The binder covers a largely helical surface of a bacterial NifU N-terminal domain, from a protein family involved in iron-sulfur cluster assembly. Acidic side chains surround a hydrophobic patch there, and a loop with exposed backbone runs alongside.

Target sequence: MDRQEAIEFLLDHYENPRNYGPLEEADVSLKGGNPGCADVITMYGRFDEQGRLAQVQWEGEGCTISRAAASYVTELTRGMTAEEIENLSFEDLIEDLGREVVMTRPTCATLALGTLKRGVHEYRMRKLSQQDDAPKQAHEQPQPPQSPQPGSAQ

Starting binder sequence: DEELEEFEKKKRIKEIIEEVIDFLKIVLKESKNKDFHRKISRAKREFEERLEKGDISIYPVKRNIIKLEHVLRKNSEKLAEKLEEIFEKLFRQ

Structure prediction before any mutation:
Amino acid sequence: MDRQEAIEFLLDHYENPRNYGPLEEADVSLKGGNPGCADVITMYGRFDEQGRLAQVQWEGEGCTISRAAASYVTELTRGMTAEEIENLSFEDLIEDLGREVVMTRPTCATLALGTLKRGVHEYRMRKLSQQDDAPKQAHEQPQPPQSPQPGSAQ
Amino acid sequence: DEELEEFEKKKRIKEIIEEVIDFLKIVLKESKNKDFHRKISRAKREFEERLEKGDISIYPVKRNIIKLEHVLRKNSEKLAEKLEEIFEKLFRQ
Repeated sequence: MDRQEAIEFLLDHYENPRNYGPLEEADVSLKGGNPGCADVITMYGRFDEQGRLAQVQWEGEGCTISRAAASYVTELTRGMTAEEIENLSFEDLIEDLGREVVMTRPTCATLALGTLKRGVHEYRMRKLSQQDDAPKQAHEQPQPPQSPQPGSAQ
Repeated sequence: DEELEEFEKKKRIKEIIEEVIDFLKIVLKESKNKDFHRKISRAKREFEERLEKGDISIYPVKRNIIKLEHVLRKNSEKLAEKLEEIFEKLFRQ
């Protein structure tokens, strides 16, 4: 994608934001900002019962790059698991948006994905804590004997 | 079993990429706009290279599809809609 194509792609997302607006009862709702600038982007997400991001939205204020990136990130991440989102590369995102255009403002380009990753990480940690805290059979007695050993290769 | 599921998933992605390539061959055949033709030809070659290299991971392919959809929509909403129909098969099956 050449420089002119990257500009047109970013302007399309800026002028026609995808998935703009808040999401009620979201699993992920996190506001992010860049130190030293006025960019503020809130990322919202709701996972389905299969653990995939079924709905992802955003809102906020910012420069052209930060808002276009937020719009693009919602298209990219829909359908991903929390783990897949956390593993997305910022370098790949910069290439997707057009390195030559966004290279002087990398913090704008990465704000939305960074915010979403942080929110998704917190969601995943919360789910793991609920799994540990869920009322398993509250047995009065200690666990019976040995740890289960899956001795078969399957 | 997980190994078989992964193989079937990769096979499905490959089939979708092939369908996208065939669709783009038709678009190129009917295209008269030089700039549009160049962009579509480049996109088609990118998908062909993914097949040749075996680089068919779903999310890099999705990145290519999002950008291709943008190019198609600037020319024709109907072409973009056809691409969406092809690609959605990956997520509804």

All structures and effects on binding described here come from computation, not experiment. Each variant is built on and compared with the incumbent, the best design so far, which is initially the starting binder.

## Variant 1

What happens with leucine in place of the binder's Lys62 and arginine in place of Lys74? Both lie in the third helix, where Lys62 hydrogen-bonds to the backbone of target Glu75 and Arg78, and Lys74 forms a salt bridge with target Glu8.

The predicted effect is strongly negative, and no reliable bound arrangement emerges. Leucine's side chain cannot donate hydrogen bonds, a plausible cause, although the arginine may also contribute.

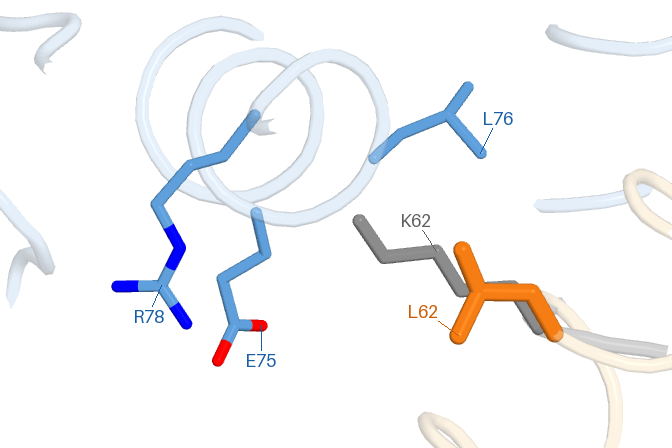
Leucine in place of Lys62, overlaid on the earlier pose near target Glu75, Leu76 and Arg78, with the old side chain gray, the new one orange and target residues blue. Only one of the repeated predictions is pictured each time, with dashes for its possible hydrogen bonds; only those that persist from model to model count as bonds in the text.

## Variant 2

How does the binder fare with arginine in place of Tyr59 and phenylalanine in place of His70? In the third helix, Tyr59 rests on target Met80, while His70 lies against target Phe9 and Asp12, hydrogen-bonding to the latter.

Predicted binding is improved, and both substitutions are carried forward. Arg59 touches target Met80, Leu88 and Asp92 and forms salt bridges with Asp92 and Asp96. Phe70 gives up the hydrogen bond but covers target Glu8, Phe9 and Asp12. Charge pairing, aromatic packing or both could explain the gain.

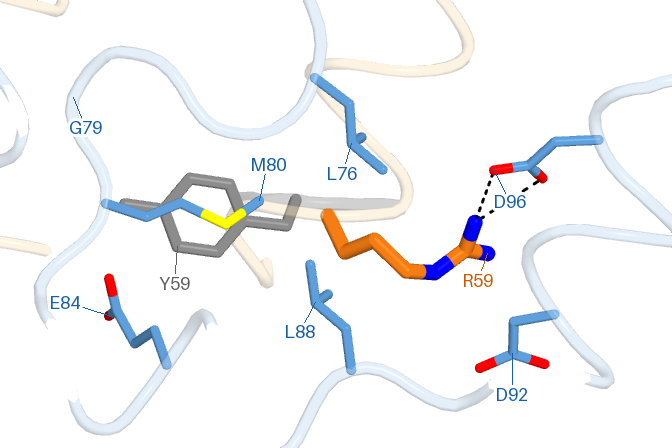
Arginine in place of Tyr59, with target Met80, Leu88, Asp92 and Asp96.

## Variant 3

What about arginine in place of the binder's Lys39 and lysine in place of Arg63? Lys39, in the second helix, pairs with target Glu5; Arg63, in the third, lies against target Asp96 and forms a salt bridge with it.

This is a better predicted binder and becomes the incumbent. Arg39 bridges target Glu5 and Glu8, and the binder's Arg38 now also reaches Glu5. Lys63 still touches target Asp96, without the salt bridge. The richer charge network around the second helix may outweigh that loss.

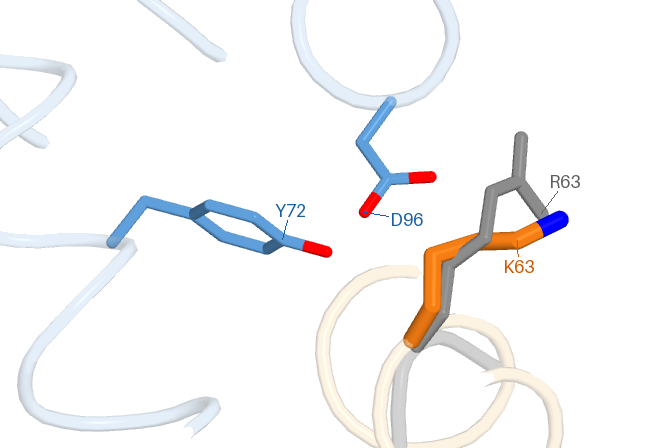
Lysine in place of Arg63, with target Tyr72 and Asp96.

## Variant 4

What follows from glutamate in place of the binder's Arg42 and glutamine in place of Phe70? Arg42, in the second helix, pairs with target Glu5, and Phe70 covers target Glu8, Phe9 and Asp12.

The pair is predicted to diminish binding sharply. Glu42 puts negative charge beside target Glu5, and the binder's Arg38 loses its bridge there. Gln70 hydrogen-bonds to the backbone of target Glu8 and still touches Phe9 and Asp12. Repulsion and the missing aromatic ring are both plausible costs.

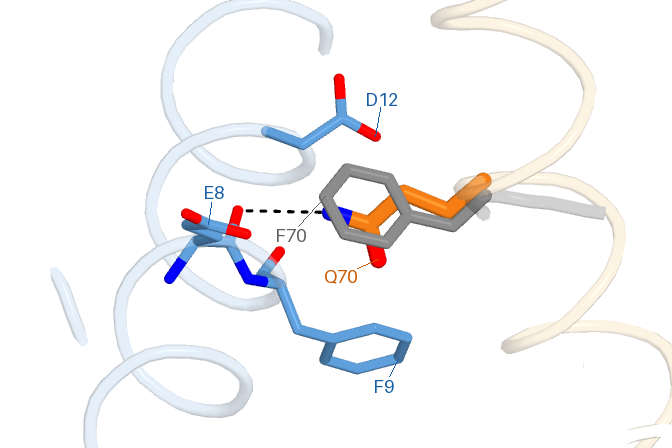
Glutamine in place of Phe70, with target Glu8, Phe9 and Asp12.

## Variant 5

How do arginine in place of the binder's Lys67 and histidine in place of Glu69 affect the third helix's contacts? Lys67 touches target Met1, Phe9 and Asp96 and hydrogen-bonds to the Asp96 backbone. Glu69 sits near the like-charged target Glu75.

Predicted binding is reduced. Arg67 adds a hydrogen bond to the backbone of target Glu95 but leaves Phe9, while His69 makes no lasting contact. Losing hydrophobic contact may cost more than relieving repulsion gains.

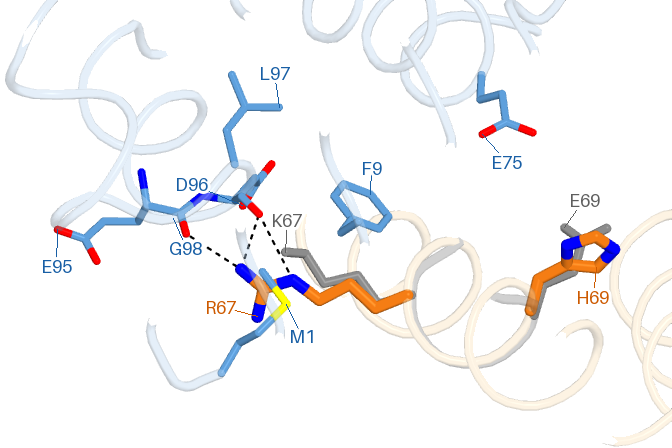
Arginine in place of Lys67 and histidine in place of Glu69, with target Met1, Phe9, Glu75, Glu95 and Asp96.

## Variant 6

What comes of leucine in place of the binder's Arg50 and serine in place of Lys62? Arg50, in the second helix, has no regular target contact. In the incumbent, Lys62 leans on target Leu76 and hydrogen-bonds to the backbone of Glu75, Leu76 and Arg78.

The result is a poorer predicted binder. Leu50 stays off the interface, and Ser62 only grazes target Leu76. Serine is probably too short to reach the backbone oxygens that lysine engages.

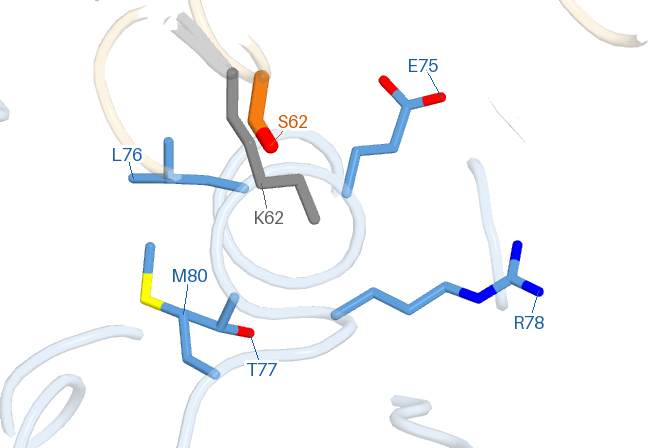
Serine in place of Lys62, with target Glu75, Leu76 and Arg78.

## Variant 7

What happens in the binder's first helix with tryptophan in place of Glu5 and arginine in place of Lys9? The binder's Glu5 makes no persistent contact; Lys9 pairs with target Glu84 but lies near the positive Arg52.

These substitutions are predicted to boost binding, and both join the incumbent. Trp5 lies against target Arg52, on a strand. Arg9 keeps the bridge to target Glu84 and adds a hydrogen bond to the Gly79 backbone, probably because its branched tip can serve several partners. Either substitution could contribute.

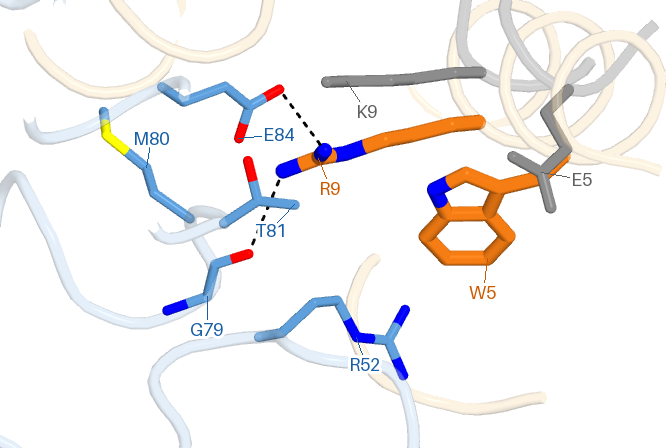
Tryptophan in place of Glu5 and arginine in place of Lys9, with target Arg52, Gly79 and Glu84.

## Variant 8

What is the effect of leucine in place of both Ile17 and Ile58 in the binder? Ile17, in the first helix, is away from the interface; Ile58, in the third, rests on target Met80.

Predicted binding is essentially unchanged, so the incumbent stays. Leu17 makes no contact, and Leu58 brushes target Gly79, Met80 and Glu84. Similar size and hydrophobicity probably make these exchanges tolerable.

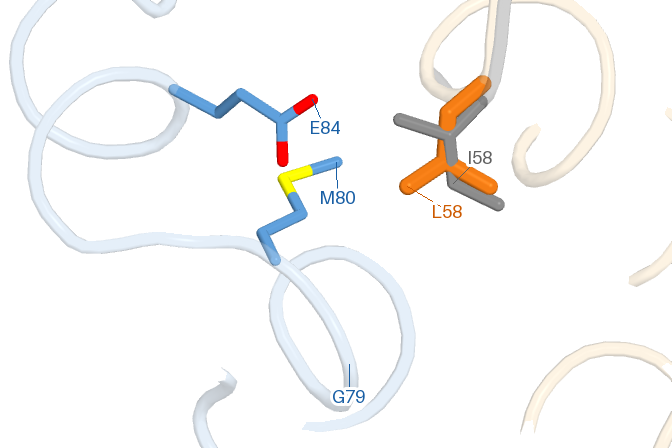
Leucine in place of Ile58, with target Gly79, Met80 and Glu84.

## Variant 9

What about valine in place of both Ile21 and Phe91 in the binder? Ile21, in the first helix, has no stable target contact, while Phe91, in the fourth, lies over target Gly79.

The predicted effect is negative. Val21 remains off the interface, Val91 touches target Arg78 instead, and the binder's Lys62 loses its hydrogen bond to target Glu75. Smaller side chains may cover the loop less well or loosen the binder's own packing.

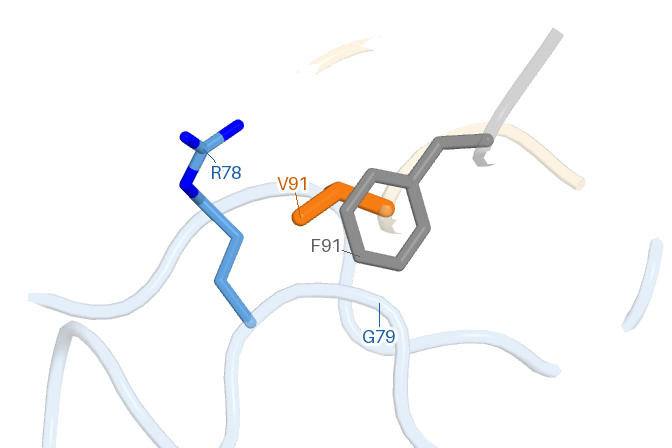
Valine in place of Phe91, with the old binder overlaid on the new pose near target Arg78 and Gly79.

## Variant 10

How does tyrosine in place of the binder's Ser31 combine with leucine in place of Ile58? Ser31 sits in a loop clear of the target, and Ile58 contacts target Met80.

The combination is predicted to be harmless but offers no gain, and is not kept. Tyr31 finds no partner, and Leu58 lightly touches target Gly79 and Met80, again suggesting that leucine is an adequate stand-in.

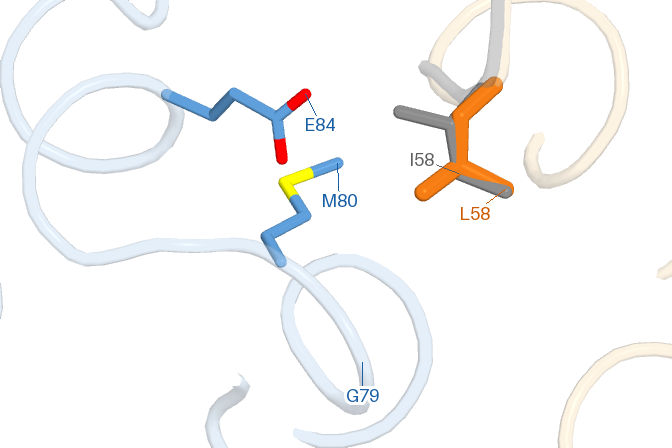
Leucine in place of Ile58, beside target Gly79, Met80 and Glu84.

## Variant 11

What follows from tyrosine in place of the binder's Ile56 and asparagine in place of Gln93? Ile56 is a loop residue without steady target contact; Gln93, at the chain's end, grazes target Arg52.

Predicted binding is about the same, and the incumbent stands. Tyr56 makes no contact, and Asn93 skims target Gln50 and Arg52. Both positions seem too peripheral to matter much.

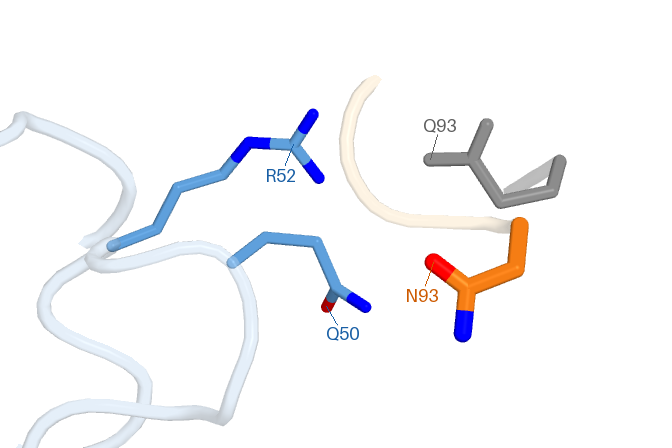
Asparagine in place of Gln93, with target Gln50 and Arg52.

## Variant 12

What if glycine in place of the binder's Lys74 accompanies asparagine in place of Gln93? Lys74 pairs with target Glu8, while Gln93 only brushes target Arg52.

This is a far poorer predicted binder, with no dependable placement on the target. Since Asn93 is tolerated in variant 11, suspicion falls on glycine, which removes the charge and can destabilize a helix. Charge may not be the whole story, since variant 1 fares badly with arginine here.

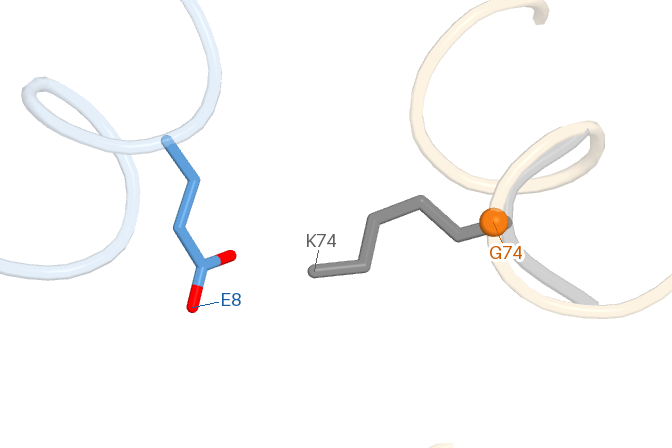
Glycine in place of Lys74, overlaid on the earlier pose near target Glu8.

## Variant 13

How does the binder respond to alanine in place of Ile58 and tryptophan in place of Lys62? Ile58 rests on target Met80, and Lys62 hydrogen-bonds to the backbone of target Glu75, Leu76 and Arg78.

Predicted binding is greatly reduced, and the complex is too uncertain for contacts to be read. A bulky ring probably cannot reproduce lysine's hydrogen bonds, and alanine offers little hydrophobic surface.

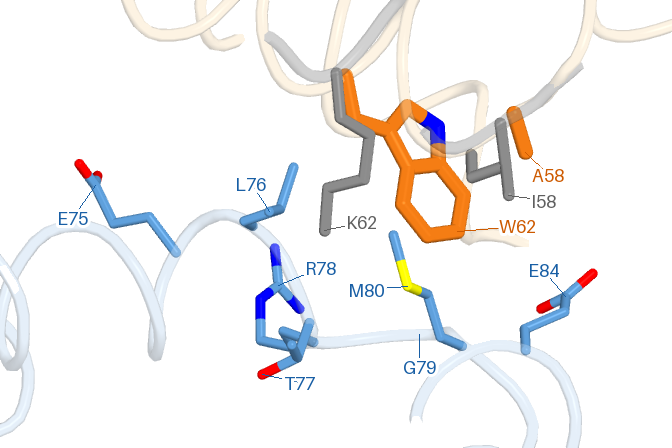
Alanine in place of Ile58 and tryptophan in place of Lys62, overlaid on the earlier pose near target Glu75, Leu76, Arg78 and Met80.

## Variant 14

What comes of phenylalanine in place of the binder's Arg9 and proline in place of Lys67? Arg9 engages target Glu84 and the Gly79 backbone; Lys67 contacts target Met1, Phe9 and Asp96.

The pair is predicted to be harmful. The binder's new Phe9 lies against target Arg52, giving up both polar links, and Pro67 scarcely reaches target Phe9. Proline may also distort the third helix, where the binder's Arg59 and Lys62 each lose a hydrogen bond.

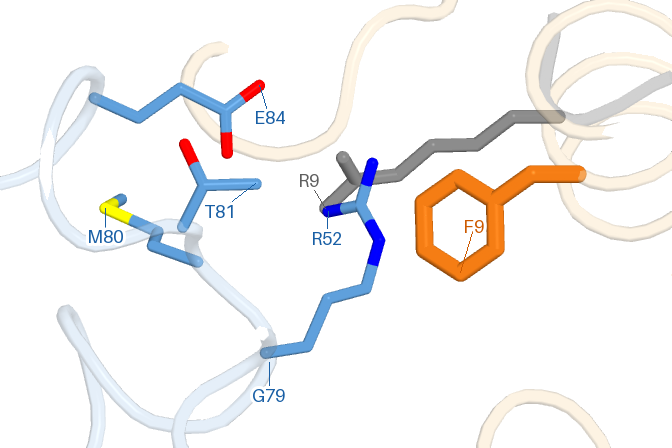
Phenylalanine in place of Arg9, with target Arg52, Gly79 and Glu84.

## Variant 15

What about serine in place of the binder's Lys62 together with alanine in place of Leu90? Lys62 engages the backbone of target Glu75, Leu76 and Arg78; Leu90, in the fourth helix, has no regular target contact.

The predicted effect is severely negative, leaving no trustworthy bound structure. Serine also appears in variant 6, where the drop is smaller. Alanine might additionally weaken the binder's fold, but the incumbents differ too, and contacts do not explain the gap.

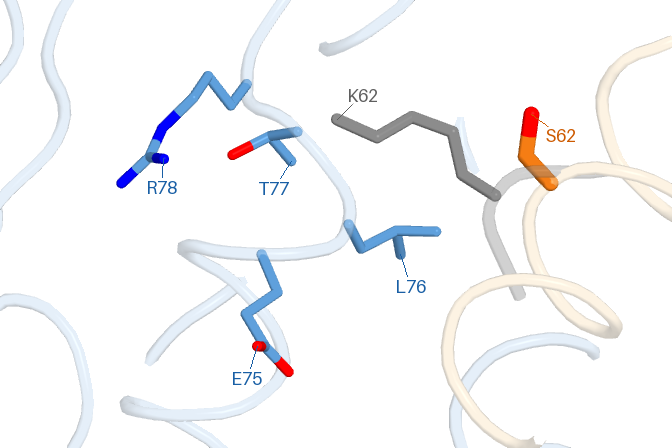
Serine in place of Lys62, near target Glu75, Leu76 and Arg78.

## Variant 16

What happens with glutamate in place of the binder's Trp5 and serine in place of Gln93? Trp5 lies against target Arg52, which Gln93 touches lightly.

Predicted binding is practically unchanged, and neither substitution is kept. Both new residues lack lasting contacts, while the binder's Arg9 now lies against target Arg52. Tryptophan thus looks dispensable, hinting that Arg9 supplies more of the gain in variant 7.

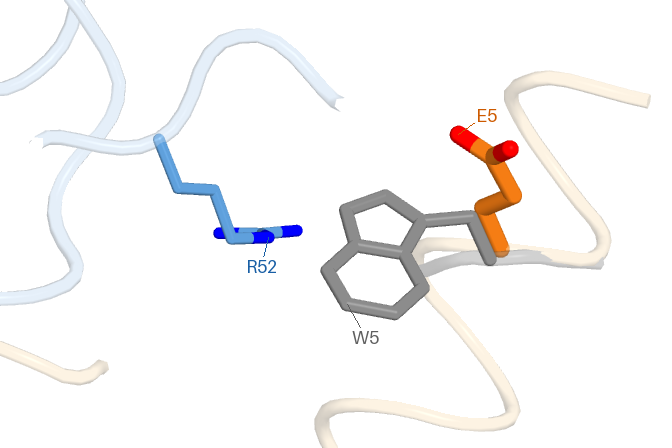
Glutamate in place of Trp5, with target Arg52.

## Variant 17

What is the effect of tyrosine in place of the binder's Arg59 and leucine in place of Lys63? Arg59 touches target Met80, Leu88 and Asp92, hydrogen-bonds to the Asp92 backbone and pairs with Asp96. Lys63 also touches target Asp96.

The substitutions are predicted to diminish binding greatly. Tyr59 contacts target Leu76, Met80 and Leu88 and hydrogen-bonds to Asp96, which Leu63 also touches. Packing survives, so the likely cost is removing two positive charges beside the target's aspartates. The binder's Arg38 and Arg39 also each lose a salt bridge.

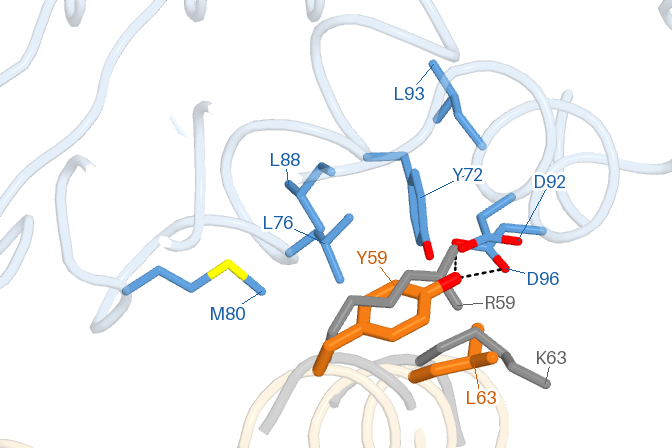
Tyrosine in place of Arg59 and leucine in place of Lys63, with target Leu76, Met80, Leu88, Asp92 and Asp96.

## Variant 18

How does the binder fare with valine in place of Ile58 and glutamate in place of Lys62? Ile58 contacts target Met80, while Lys62 donates hydrogen bonds to the backbone of target Glu75, Leu76 and Arg78.

Predicted binding is drastically reduced, and no convincing complex forms. Glutamate would present negative charge to backbone oxygens that need a donor, probably a greater disturbance than valine's smaller size.

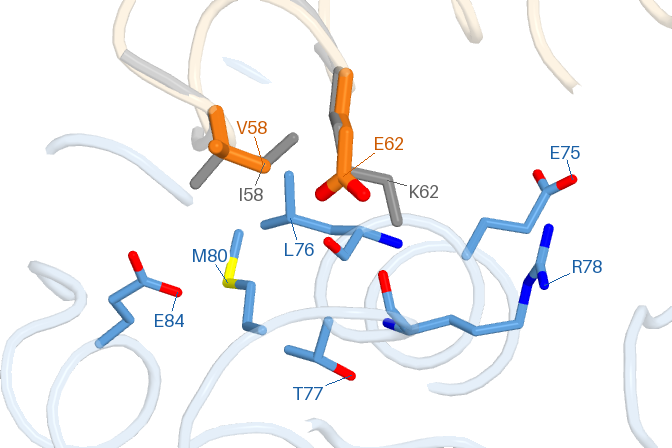
Valine in place of Ile58 and glutamate in place of Lys62, overlaid on the earlier pose near target Glu75, Leu76, Arg78 and Met80.

## The resulting design

The best design is variant 7, a far better predicted binder than the start, with a confidently modelled interface. It carries the substitutions Trp5, Arg9, Arg39, Arg59, Lys63 and Phe70.

Its sequence: DEELWEFERKKRIKEIIEEVIDFLKIVLKESKNKDFHRRISRAKREFEERLEKGDISIRPVKKNIIKLEFVLRKNSEKLAEKLEEIFEKLFRQ

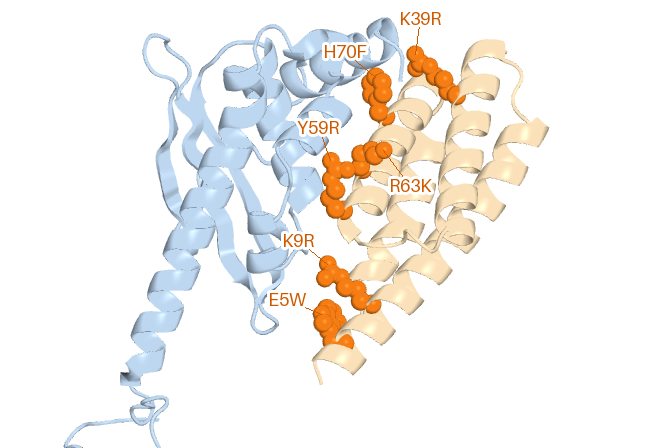
The whole final complex, with the target pale blue, the binder pale orange and side chains that differ from the start as orange spheres.

## What the target wants

The predictions favor a third helix that combines long positive side chains with hydrophobic packing, though paired substitutions leave individual contributions uncertain. Binder position 62 appears to need lysine, directed at the backbone of target Glu75, Leu76 and Arg78: every variant replacing it fares worse. Arg59 and Lys63 suit the target's Asp92 and Asp96 region, and Lys74 suits target Glu8. The binder's Ile66, never varied, joins Lys67 and Phe70 around target Phe9, while position 58 accepts isoleucine or leucine beside target Met80.

Around this core, the predictions favor binder arginines at 38, 39 and 42 facing the target's Glu5 and Glu8 patch, arginine at 9 for target Gly79 and Glu84, and phenylalanine at 91 over the loop. Binder positions 5, 31, 56 and 93 look permissive. The changes to avoid are acidic side chains facing target carboxylates or backbone oxygens, loss of positive charge near the target's aspartates, less packing around target Phe9, and glycine or proline in the third helix.